# A nanobody against a mannose-6-phosphate isomerase domain

This site asks a binder to cover nonpolar side chains while also satisfying the charged groups and exposed backbone around them. Burying hydrophobic surface is favourable, but burying a polar group without a partner has a cost. The target is a mannose-6-phosphate isomerase type II C-terminal domain-containing protein from Cytophagales, and the sequence used may be one domain of it. The binder is a nanobody (VHH).

Target sequence: MKSKAKTYTRNDVNVYKDSGSWGQFEQYCHKEPCTVKLINIKAGKELSLQYHENRSEFWKIISGDPILVIGDMIIEGQKDDEFFIPTLTEHQIITQGKPATILEIAYGVFEEADTERSIKESTSV

Starting nanobody: QVQLVESGGGLVQAGGSLRLSCAASGFTISGADNYWYRQAPGKEREWVAAIIVFIGRIRYADSVKGRFTISRDNAKNTVYLQMNSLKPEDTAVYYCNVFQYLSRGGQFDYWGQGTQVTVSA

Predicted structure:
Amino acid sequence: MKSKAKTYTRNDVNVYKDSGSWGQFEQYCHKEPCTVKLINIKAGKELSLQYHENRSEFWKIISGDPILVIGDMIIEGQKDDEFFIPTLTEHQIITQGKPATILEIAYGVFEEADTERSIKESTSV
Amino acid sequence: QVQLVESGGGLVQAGGSLRLSCAASGFTISGADNYWYRQAPGKEREWVAAIIVFIGRIRYADSVKGRFTISRDNAKNTVYLQMNSLKPEDTAVYYCNVFQYLSRGGQFDYWGQGTQVTVSA
Repeated sequence: MKSKAKTYTRNDVNVYKDSGSWGQFEQYCHKEPCTVKLINIKAGKELSLQYHENRSEFWKIISGDPILVIGDMIIEGQKDDEFFIPTLTEHQIITQGKPATILEIAYGVFEEADTERSIKESTSV
Repeated sequence: QVQLVESGGGLVQAGGSLRLSCAASGFTISGADNYWYRQAPGKEREWVAAIIVFIGRIRYADSVKGRFTISRDNAKNTVYLQMNSLKPEDTAVYYCNVFQYLSRGGQFDYWGQGTQVTVSA
């Protein structure tokens, strides 16, 4: 009745790869609820620093060289880099002189309201 | 050689308390994120409490806020979960997890084998 939604951890989000004489494939989601987005970001943009309580995310850089903030790491991304982002882990995308495209797969039940900013200063005094 | 060992589970009546421990060996927990998860029979695994080292933030699932407290003793290399005002719906296997980013795609992700908590009505 009041059970909490499944928390997807890295072990639940296995990229499956298979190959043969024809080539190969990479499988990012199999029989799990997920929301898949291609995020196209113009150059010189800074998305919000945020985290989520009820979903985890997978990012693959399709193009560009964005700066990624994930937890306490600041990473200069390159095409084909892959990242798993656990629940509660802060993350942010920042583009520099080039636009970027990132494949984002959100695992679990996706709610737009399930987004928290890293730190919120009080405005009352 | 690297191990996380949970202990402190057991049977308790509703309204009671238990303190879970997660002792780490072969590595140091102070630089990593520490999670407690639980999985009840027939249910999916869910996070319960976390220490996020980078921002020093402690978070609790809504179902346990005000009742559970996560803490860490770096000298003993151990994470704790103090569980108060226990309810039958808290019955589950509780798992300790340690997670840390190392570099470009590298991750340190270790799990204990779990400890059973059973809360009788």

All structures and effects here are computed predictions, and no binding has been measured. Numbering runs sequentially along each chain and follows no antibody scheme. Every edit is to the nanobody, and each trial is compared with the incumbent, the leading design at that point.

At the outset, the nanobody's framework lies along target Lys4 to Thr9. CDR1 meets target Thr87, CDR2 reaches Tyr51, Leu88 and Glu90, and CDR3 spans the surface from Ile70 to Pro86 and touches Arg10.

## The CDR2 flank and the Arg10 edge

Trial 1 makes R57S, and the predicted effect is negative. Arg57 in CDR2 only brushes target Tyr51, Ser118 and Ile119. Serine gives up both reach and charge, though such light contacts do little to explain the loss. The variant cannot be placed reliably on the target, so its own contacts are unknown and any explanation is an inference.

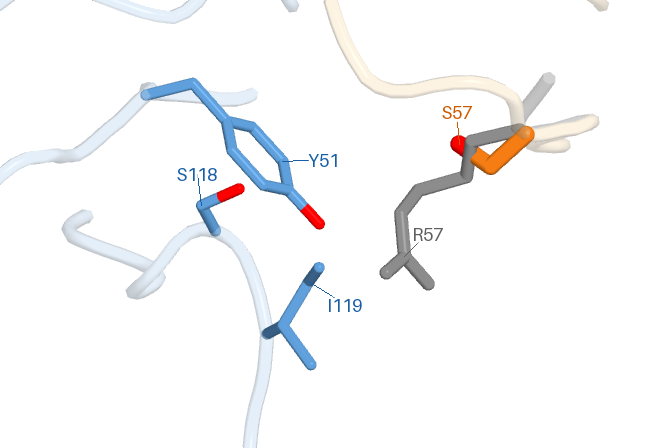
R57S overlaid on the incumbent's pose, with the old side chain in gray, the new one in orange and target Tyr51, Ser118 and Ile119 in blue. Dashes in these pictures mark polar contacts in a single prediction; some don't hold up in repeat predictions, and the text doesn't count them.

Trial 2, Q107W, gives a poorer predicted binder. Gln107 in CDR3 lies against target Arg10 and hydrogen-bonds to it and to the backbone of Phe84. Tryptophan is much bulkier and cannot both donate and accept hydrogen bonds as the amide does, which may be why no dependable binding mode emerges.

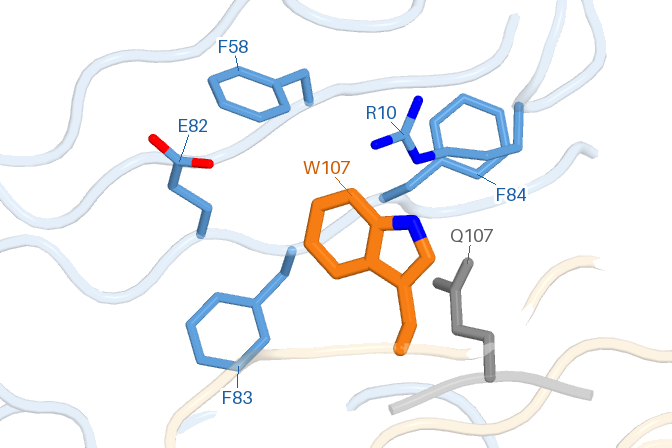
Q107W with target Arg10, Phe58, Glu82, Phe83 and Phe84.

With I52Y in trial 3, predicted binding is weaker. Ile52 in CDR2 makes only glancing contact with target Leu88. The variant's placement is uncertain, but a rigid aromatic ring may be hard to accommodate there.

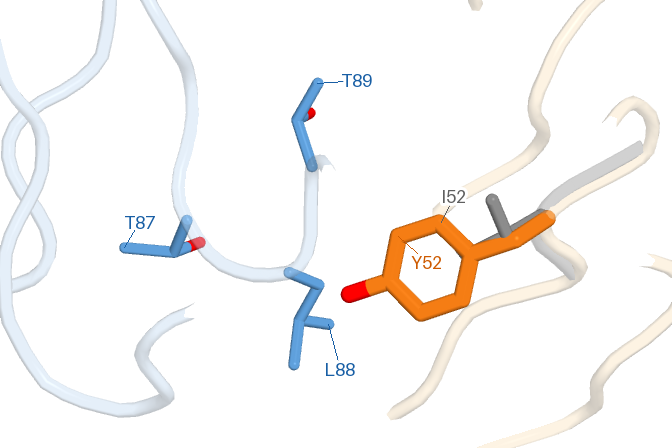
I52Y overlaid on the incumbent's pose near target Thr87, Leu88 and Thr89.

Trial 4 combines I58T, G106R and D109N, and the predicted effect is negative. Neither Ile58 in CDR2 nor Gly106 in CDR3 keeps a consistent hold on the target, while Asp109 in CDR3 grazes target Arg10 and Asn11. Removing an acid and adding a base near that arginine could be unfavourable, but the complex is poorly defined and the edits cannot be separated.

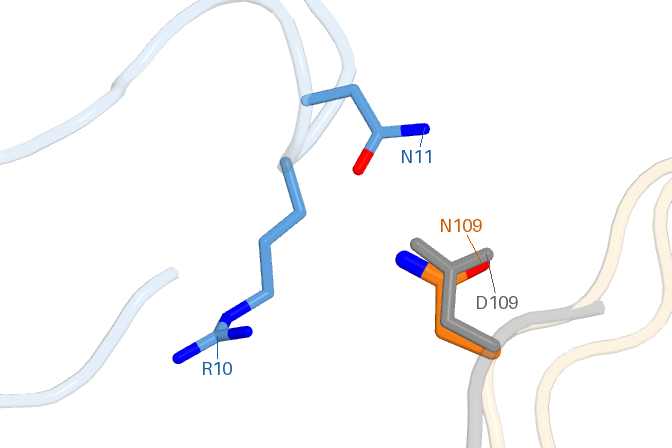
D109N overlaid on the incumbent's pose beside target Arg10 and Asn11.

## CDR3 along the target's strands

In trial 5, R104H leaves predicted binding weaker. Arg104 rests against target Asp81, forms a salt bridge with it and hydrogen-bonds to the backbone of Glu76. Histidine is shorter and mostly neutral, so it probably cannot maintain these links, and the variant has no well-defined position.

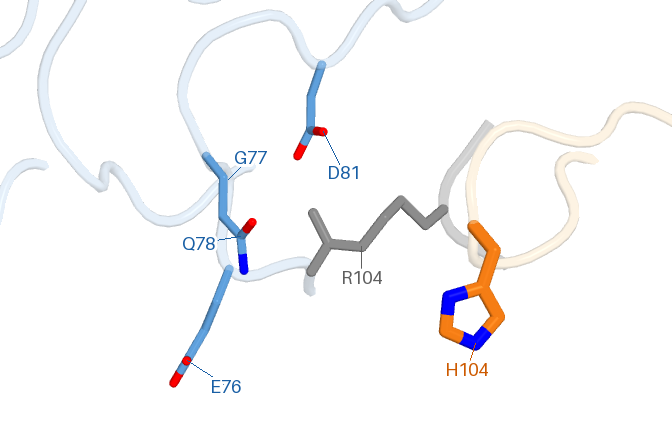
R104H with target Glu76, Gly77, Gln78 and Asp81.

The Q107P variant of trial 6 is a poorer predicted binder. Proline lacks the amide with which Gln107 engages target Arg10 and the Phe84 backbone, and it also constrains the loop. Like tryptophan, it leaves the pose unresolved, which suggests that glutamine's flexible, polar side chain suits this spot.

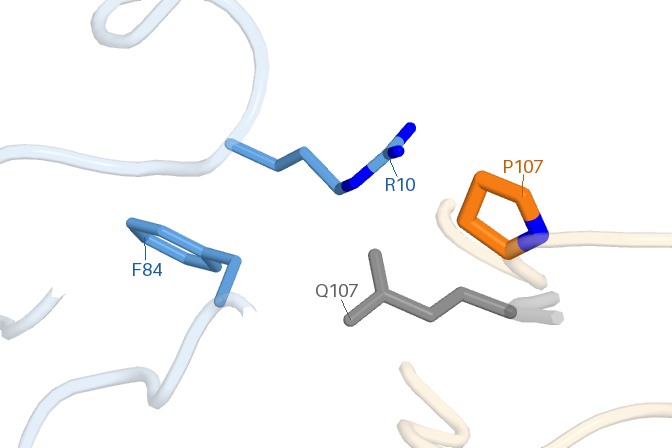
Q107P overlaid on the incumbent's pose near target Arg10 and Phe84.

Trial 7 brings R59N, Y101F and S103G together, with a negative predicted effect. Arg59 in CDR2 hydrogen-bonds to target Tyr51 and lies against Leu88. In CDR3, Tyr101 covers target Ile70 and Met73 and bonds to the Phe84 backbone, while Ser103 skims Met73. The edits shorten the arginine and remove hydroxyl groups, but without a credible model of the complex none can be singled out.

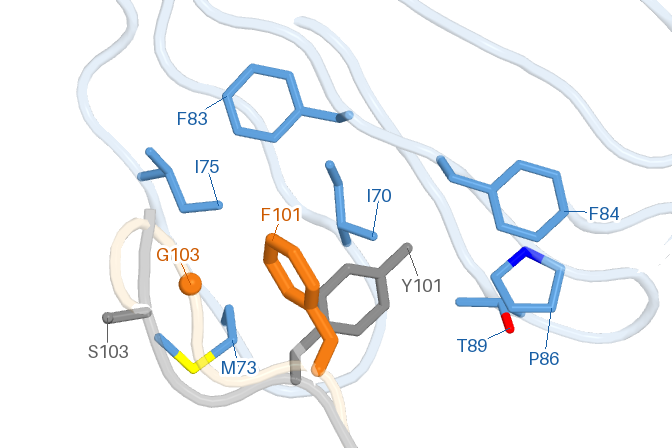
Y101F and S103G overlaid on the incumbent's pose among target Ile70, Met73, Ile75, Phe83 and Phe84.

## CDR2 beside Tyr51 and Glu90

Trial 8 makes I55L, and the predicted effect is positive. Ile55 sits against target Glu90, whereas Leu55 leaves it and only brushes Ile119 and Glu121. Next door, the nanobody's Phe54 gains contact with target Leu49. Moving the side-chain branch away from the backbone may let the loop settle into a better hydrophobic fit, so the benefit looks indirect. This variant becomes the incumbent.

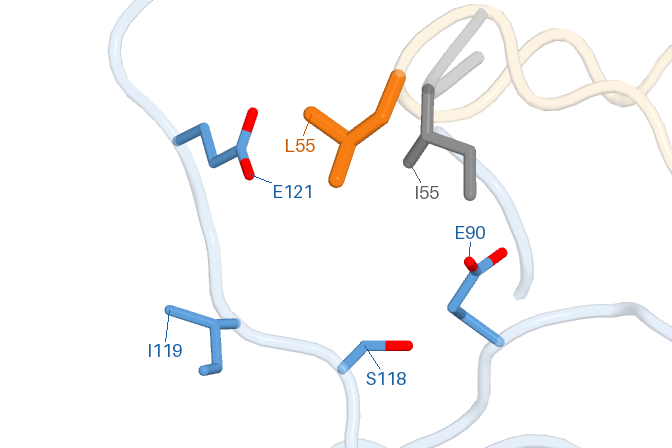
I55L with target Glu90, Ser118, Ile119 and Glu121.

R59Y, in trial 9, makes predicted binding much weaker. Arginine offers a flexible stem to target Leu88 and a polar tip to Tyr51, close to the acidic Glu53 and Glu90. A stiff, neutral tyrosine probably cannot fill both roles, and the variant finds no convincing placement.

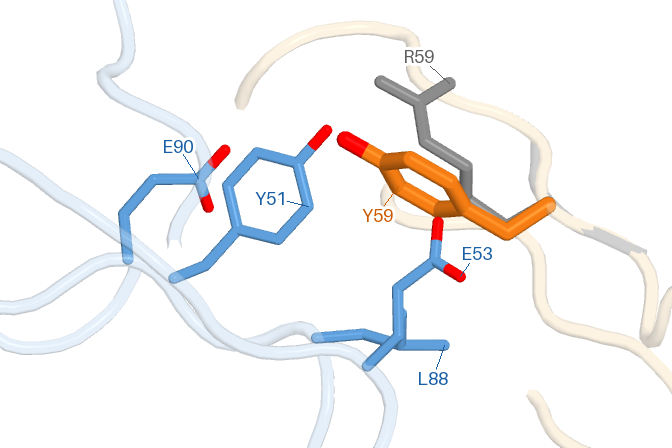
R59Y overlaid on the incumbent's pose near target Tyr51, Glu53, Leu88 and Glu90.

Trial 10 combines I52M, R59Y and Y101M into a far poorer predicted binder. In the incumbent, Ile52 now rests on target Leu88, and Tyr101 reaches Phe83 as well as its earlier partners. The variant's contacts cannot be read with confidence. Since R59Y alone causes a large predicted loss, this trial says little about either methionine.

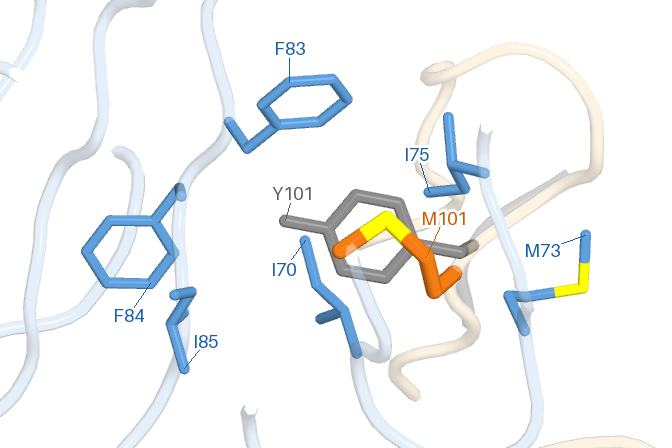
Y101M overlaid on the incumbent's pose near target Ile70, Met73, Ile75, Phe83 and Phe84.

## Around Met73 and the neighbouring loops

For L102Y in trial 11, the predicted effect is negative. Leu102 in CDR3 has only marginal contact with target Met73, and the tyrosine variant has no reliable pose. The contacts do not explain the loss, although the larger ring might disturb the loop.

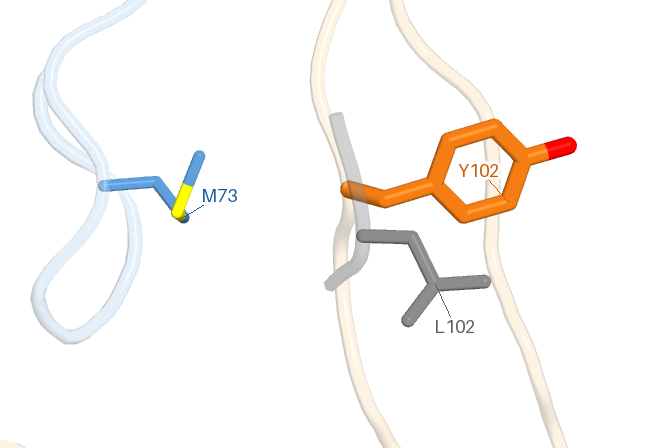
L102Y near target Met73.

Trial 12 puts L102I at the same position, and predicted binding is essentially unchanged. Isoleucine grazes target Met73 just as leucine does, while the nanobody's Gln107 loses its close fit against target Arg10. An aliphatic residue of the same size seems tolerated here. The incumbent keeps Leu102.

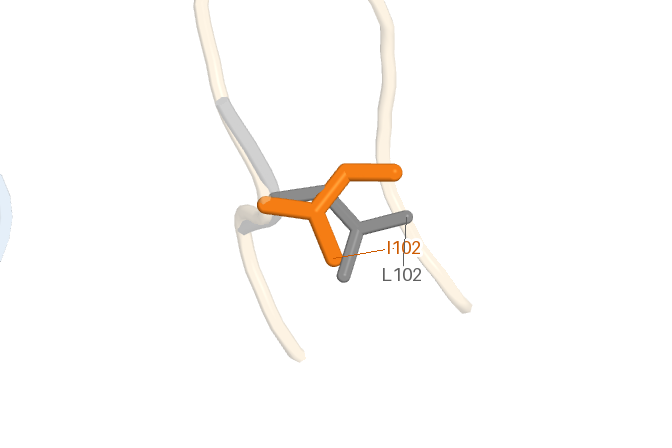
L102I, with no target residue near enough to be drawn.

Y35R, S103R and D109G make up trial 13, and their predicted effect is strongly negative. Tyr35 in CDR1 hydrogen-bonds to the backbone of target Thr87, Ser103 skims Met73, and Asp109 lies against Arg10. Lost polar contacts or added positive charge could each contribute, but the complex is too uncertain to apportion the loss.

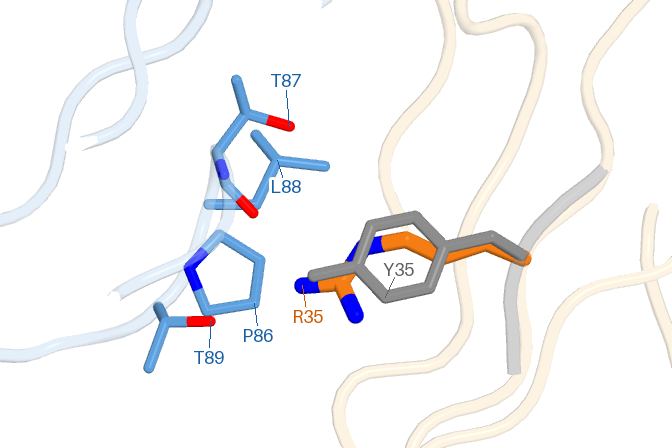
Y35R overlaid on the incumbent's pose beside target Pro86, Thr87, Leu88 and Thr89.

After L55P in trial 14, predicted binding is far weaker. Leu55 has only faint contact with target Ile119 and Glu121, so little direct interaction is at stake, yet the pose becomes unreliable. Proline restricts the backbone and removes its NH group. Together with I55L, this suggests that position 55 acts through the shape of CDR2.

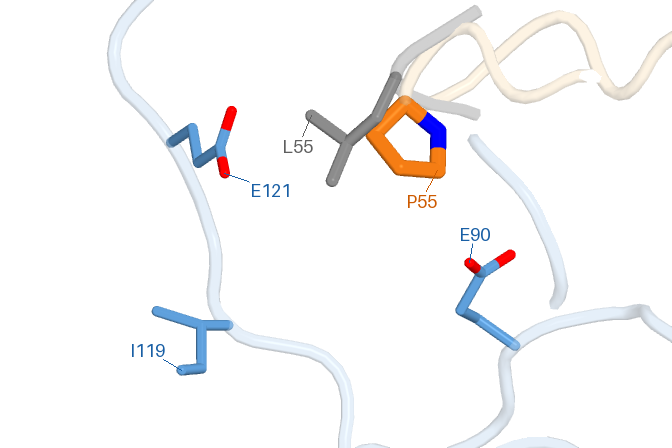
L55P overlaid on the incumbent's pose near target Glu90, Ile119 and Glu121.

## The nonpolar patch and its rim

Trial 15 joins I52M, F99W and Y101M, and the result is a much better predicted binder. Met52 keeps isoleucine's contact with target Leu88. In CDR3, Phe99 touches target Phe84 and Pro86, whereas Trp99 spans Ile70, Pro86 and Thr89. Met101 gives up tyrosine's hydrogen bond to the Phe84 backbone, but retains target Ile70, Met73 and Phe83 and adds Ile75. A broad ring and a flexible nonpolar chain plausibly cover this patch more fully.

Other nanobody residues adjust too. Asp33 gains a hydrogen bond to target Thr89, Tyr35 meets Leu88, and Val53 meets Gly71 as Phe54 leaves it. Arg57 loses the contact with target Tyr51 and the salt bridge to Glu90 that it has in the preceding design.

Both methionines also appear in trial 10, but this variant keeps Arg59 and adds Trp99, so no single edit can take the credit. All three carry forward in the new incumbent.

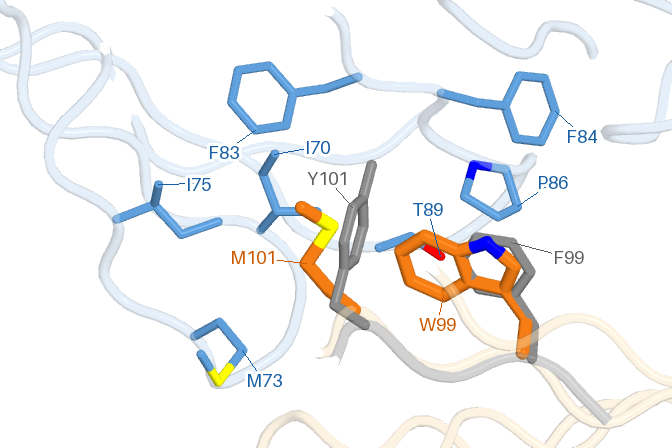
Y101M and F99W with target Ile70, Met73, Ile75, Phe83, Phe84, Pro86 and Thr89.

Trial 16 introduces V53E, R57K and R104F, and the predicted effect is strongly negative. Val53 in CDR2 lies against target Gly71 and Asp72, while Arg57 only brushes Glu90, Ser118 and Ile119. Arg104 runs along target Ile75, hydrogen-bonds to Gln78 and pairs with Asp81. The variant cannot be placed with confidence. Putting an acid beside Asp72 and removing the partner of Asp81 are both plausible causes.

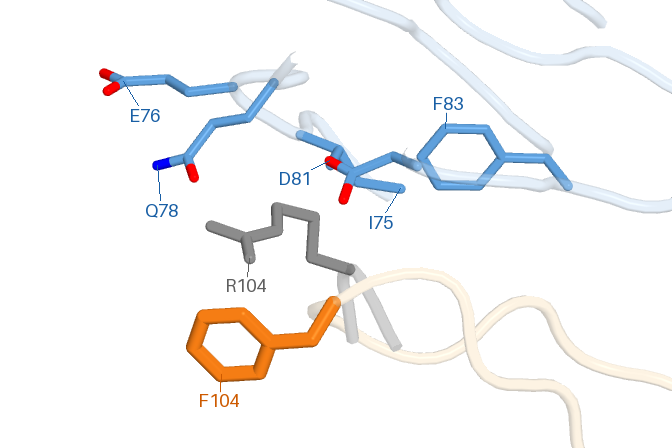
R104F overlaid on the incumbent's pose near target Ile75, Glu76, Gln78, Asp81 and Phe83.

With D33F, F54V and D109N in trial 17, the nanobody is a much poorer predicted binder. Asp33 in CDR1 hydrogen-bonds to target Thr89, Phe54 covers Leu49, Glu90 and Ser118, and Asp109 adjoins Arg10. The edits remove a hydrogen-bonding group, shrink a hydrophobic side chain and neutralise a charge. No clear pose remains to show which matters most.

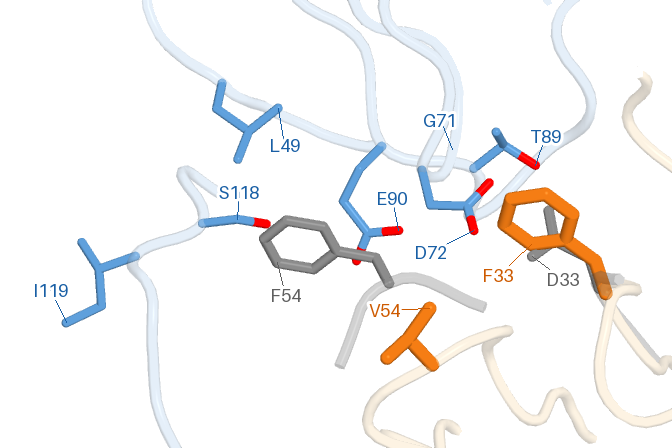
F54V and D33F overlaid on the incumbent's pose near target Leu49, Gly71, Asp72, Thr89, Glu90 and Ser118.

Trial 18 applies R59Y to the current incumbent, and predicted binding is much weaker. Here Arg59 lies against target Tyr51 and Leu88, hydrogen-bonds to Tyr51 and also forms a salt bridge with Glu90. Tyrosine cannot supply that charge, and the pose is again undefined. The same outcome in two backgrounds suggests that arginine's combination of length and polarity matters.

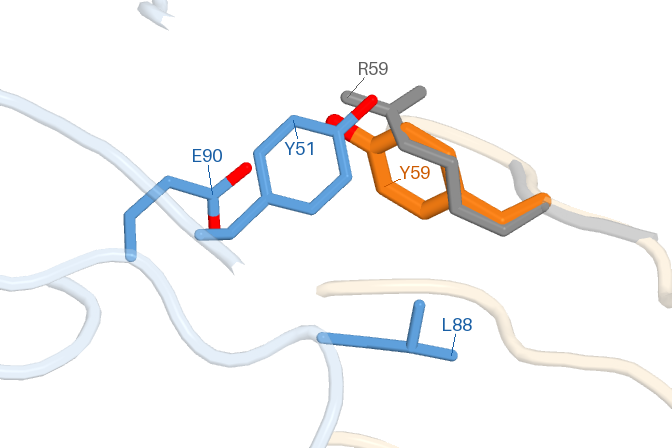
R59Y overlaid on the incumbent's pose beside target Tyr51, Leu88 and Glu90.

## The interface as a whole

The best design is the variant from trial 15, carrying I52M, I55L, F99W and Y101M. It is a far better predicted binder than the starting nanobody, although its modelled interface is only moderately confident.

Final nanobody: QVQLVESGGGLVQAGGSLRLSCAASGFTISGADNYWYRQAPGKEREWVAAIMVFLGRIRYADSVKGRFTISRDNAKNTVYLQMNSLKPEDTAVYYCNVWQMLSRGGQFDYWGQGTQVTVSA

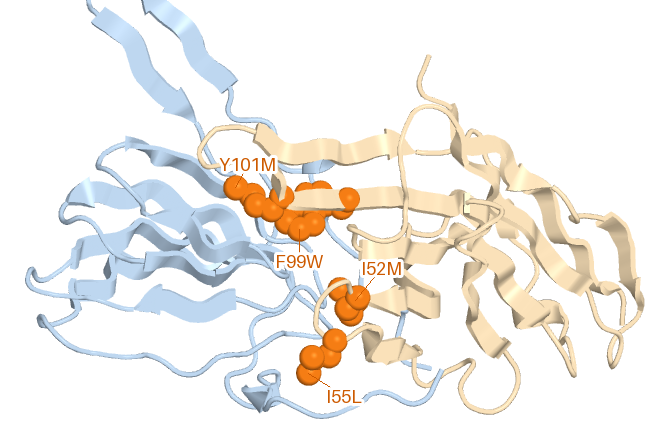
The final complex, with the target in pale blue, the nanobody in pale orange and the side chains that differ from the start as orange spheres.

The predictions favor nonpolar coverage of target Ile70, Met73, Ile75, Phe83, Pro86 and Leu88. The nanobody's Trp99, Met101 and Met52 provide it, though they are supported only as a set. Phe54 covers target Leu49, with leucine preferred next door at position 55.

Around that patch, the predictions favor long, positive side chains facing the target's acids, with Arg59 at Glu90 and Tyr51, and Arg104 at Asp81 and Gln78. Gln107 supplies a hydrogen bond to the target's Phe84 backbone. Asp33 and Tyr35 bond to the target loop bearing Thr87 and Thr89, and Asp109 sits by Arg10, but these residues are edited only in combinations. The framework's Tyr37, Glu44 to Trp47 and Trp111 hold the target's N-terminal stretch and remain untested.

The predictions argue against tyrosine at nanobody positions 52, 59 and 102, proline at 55 and 107, tryptophan at 107, serine at 57 and histidine at 104. They favor keeping the arginines and polar contacts at the rim while fitting hydrophobic side chains more closely to the patch inside it.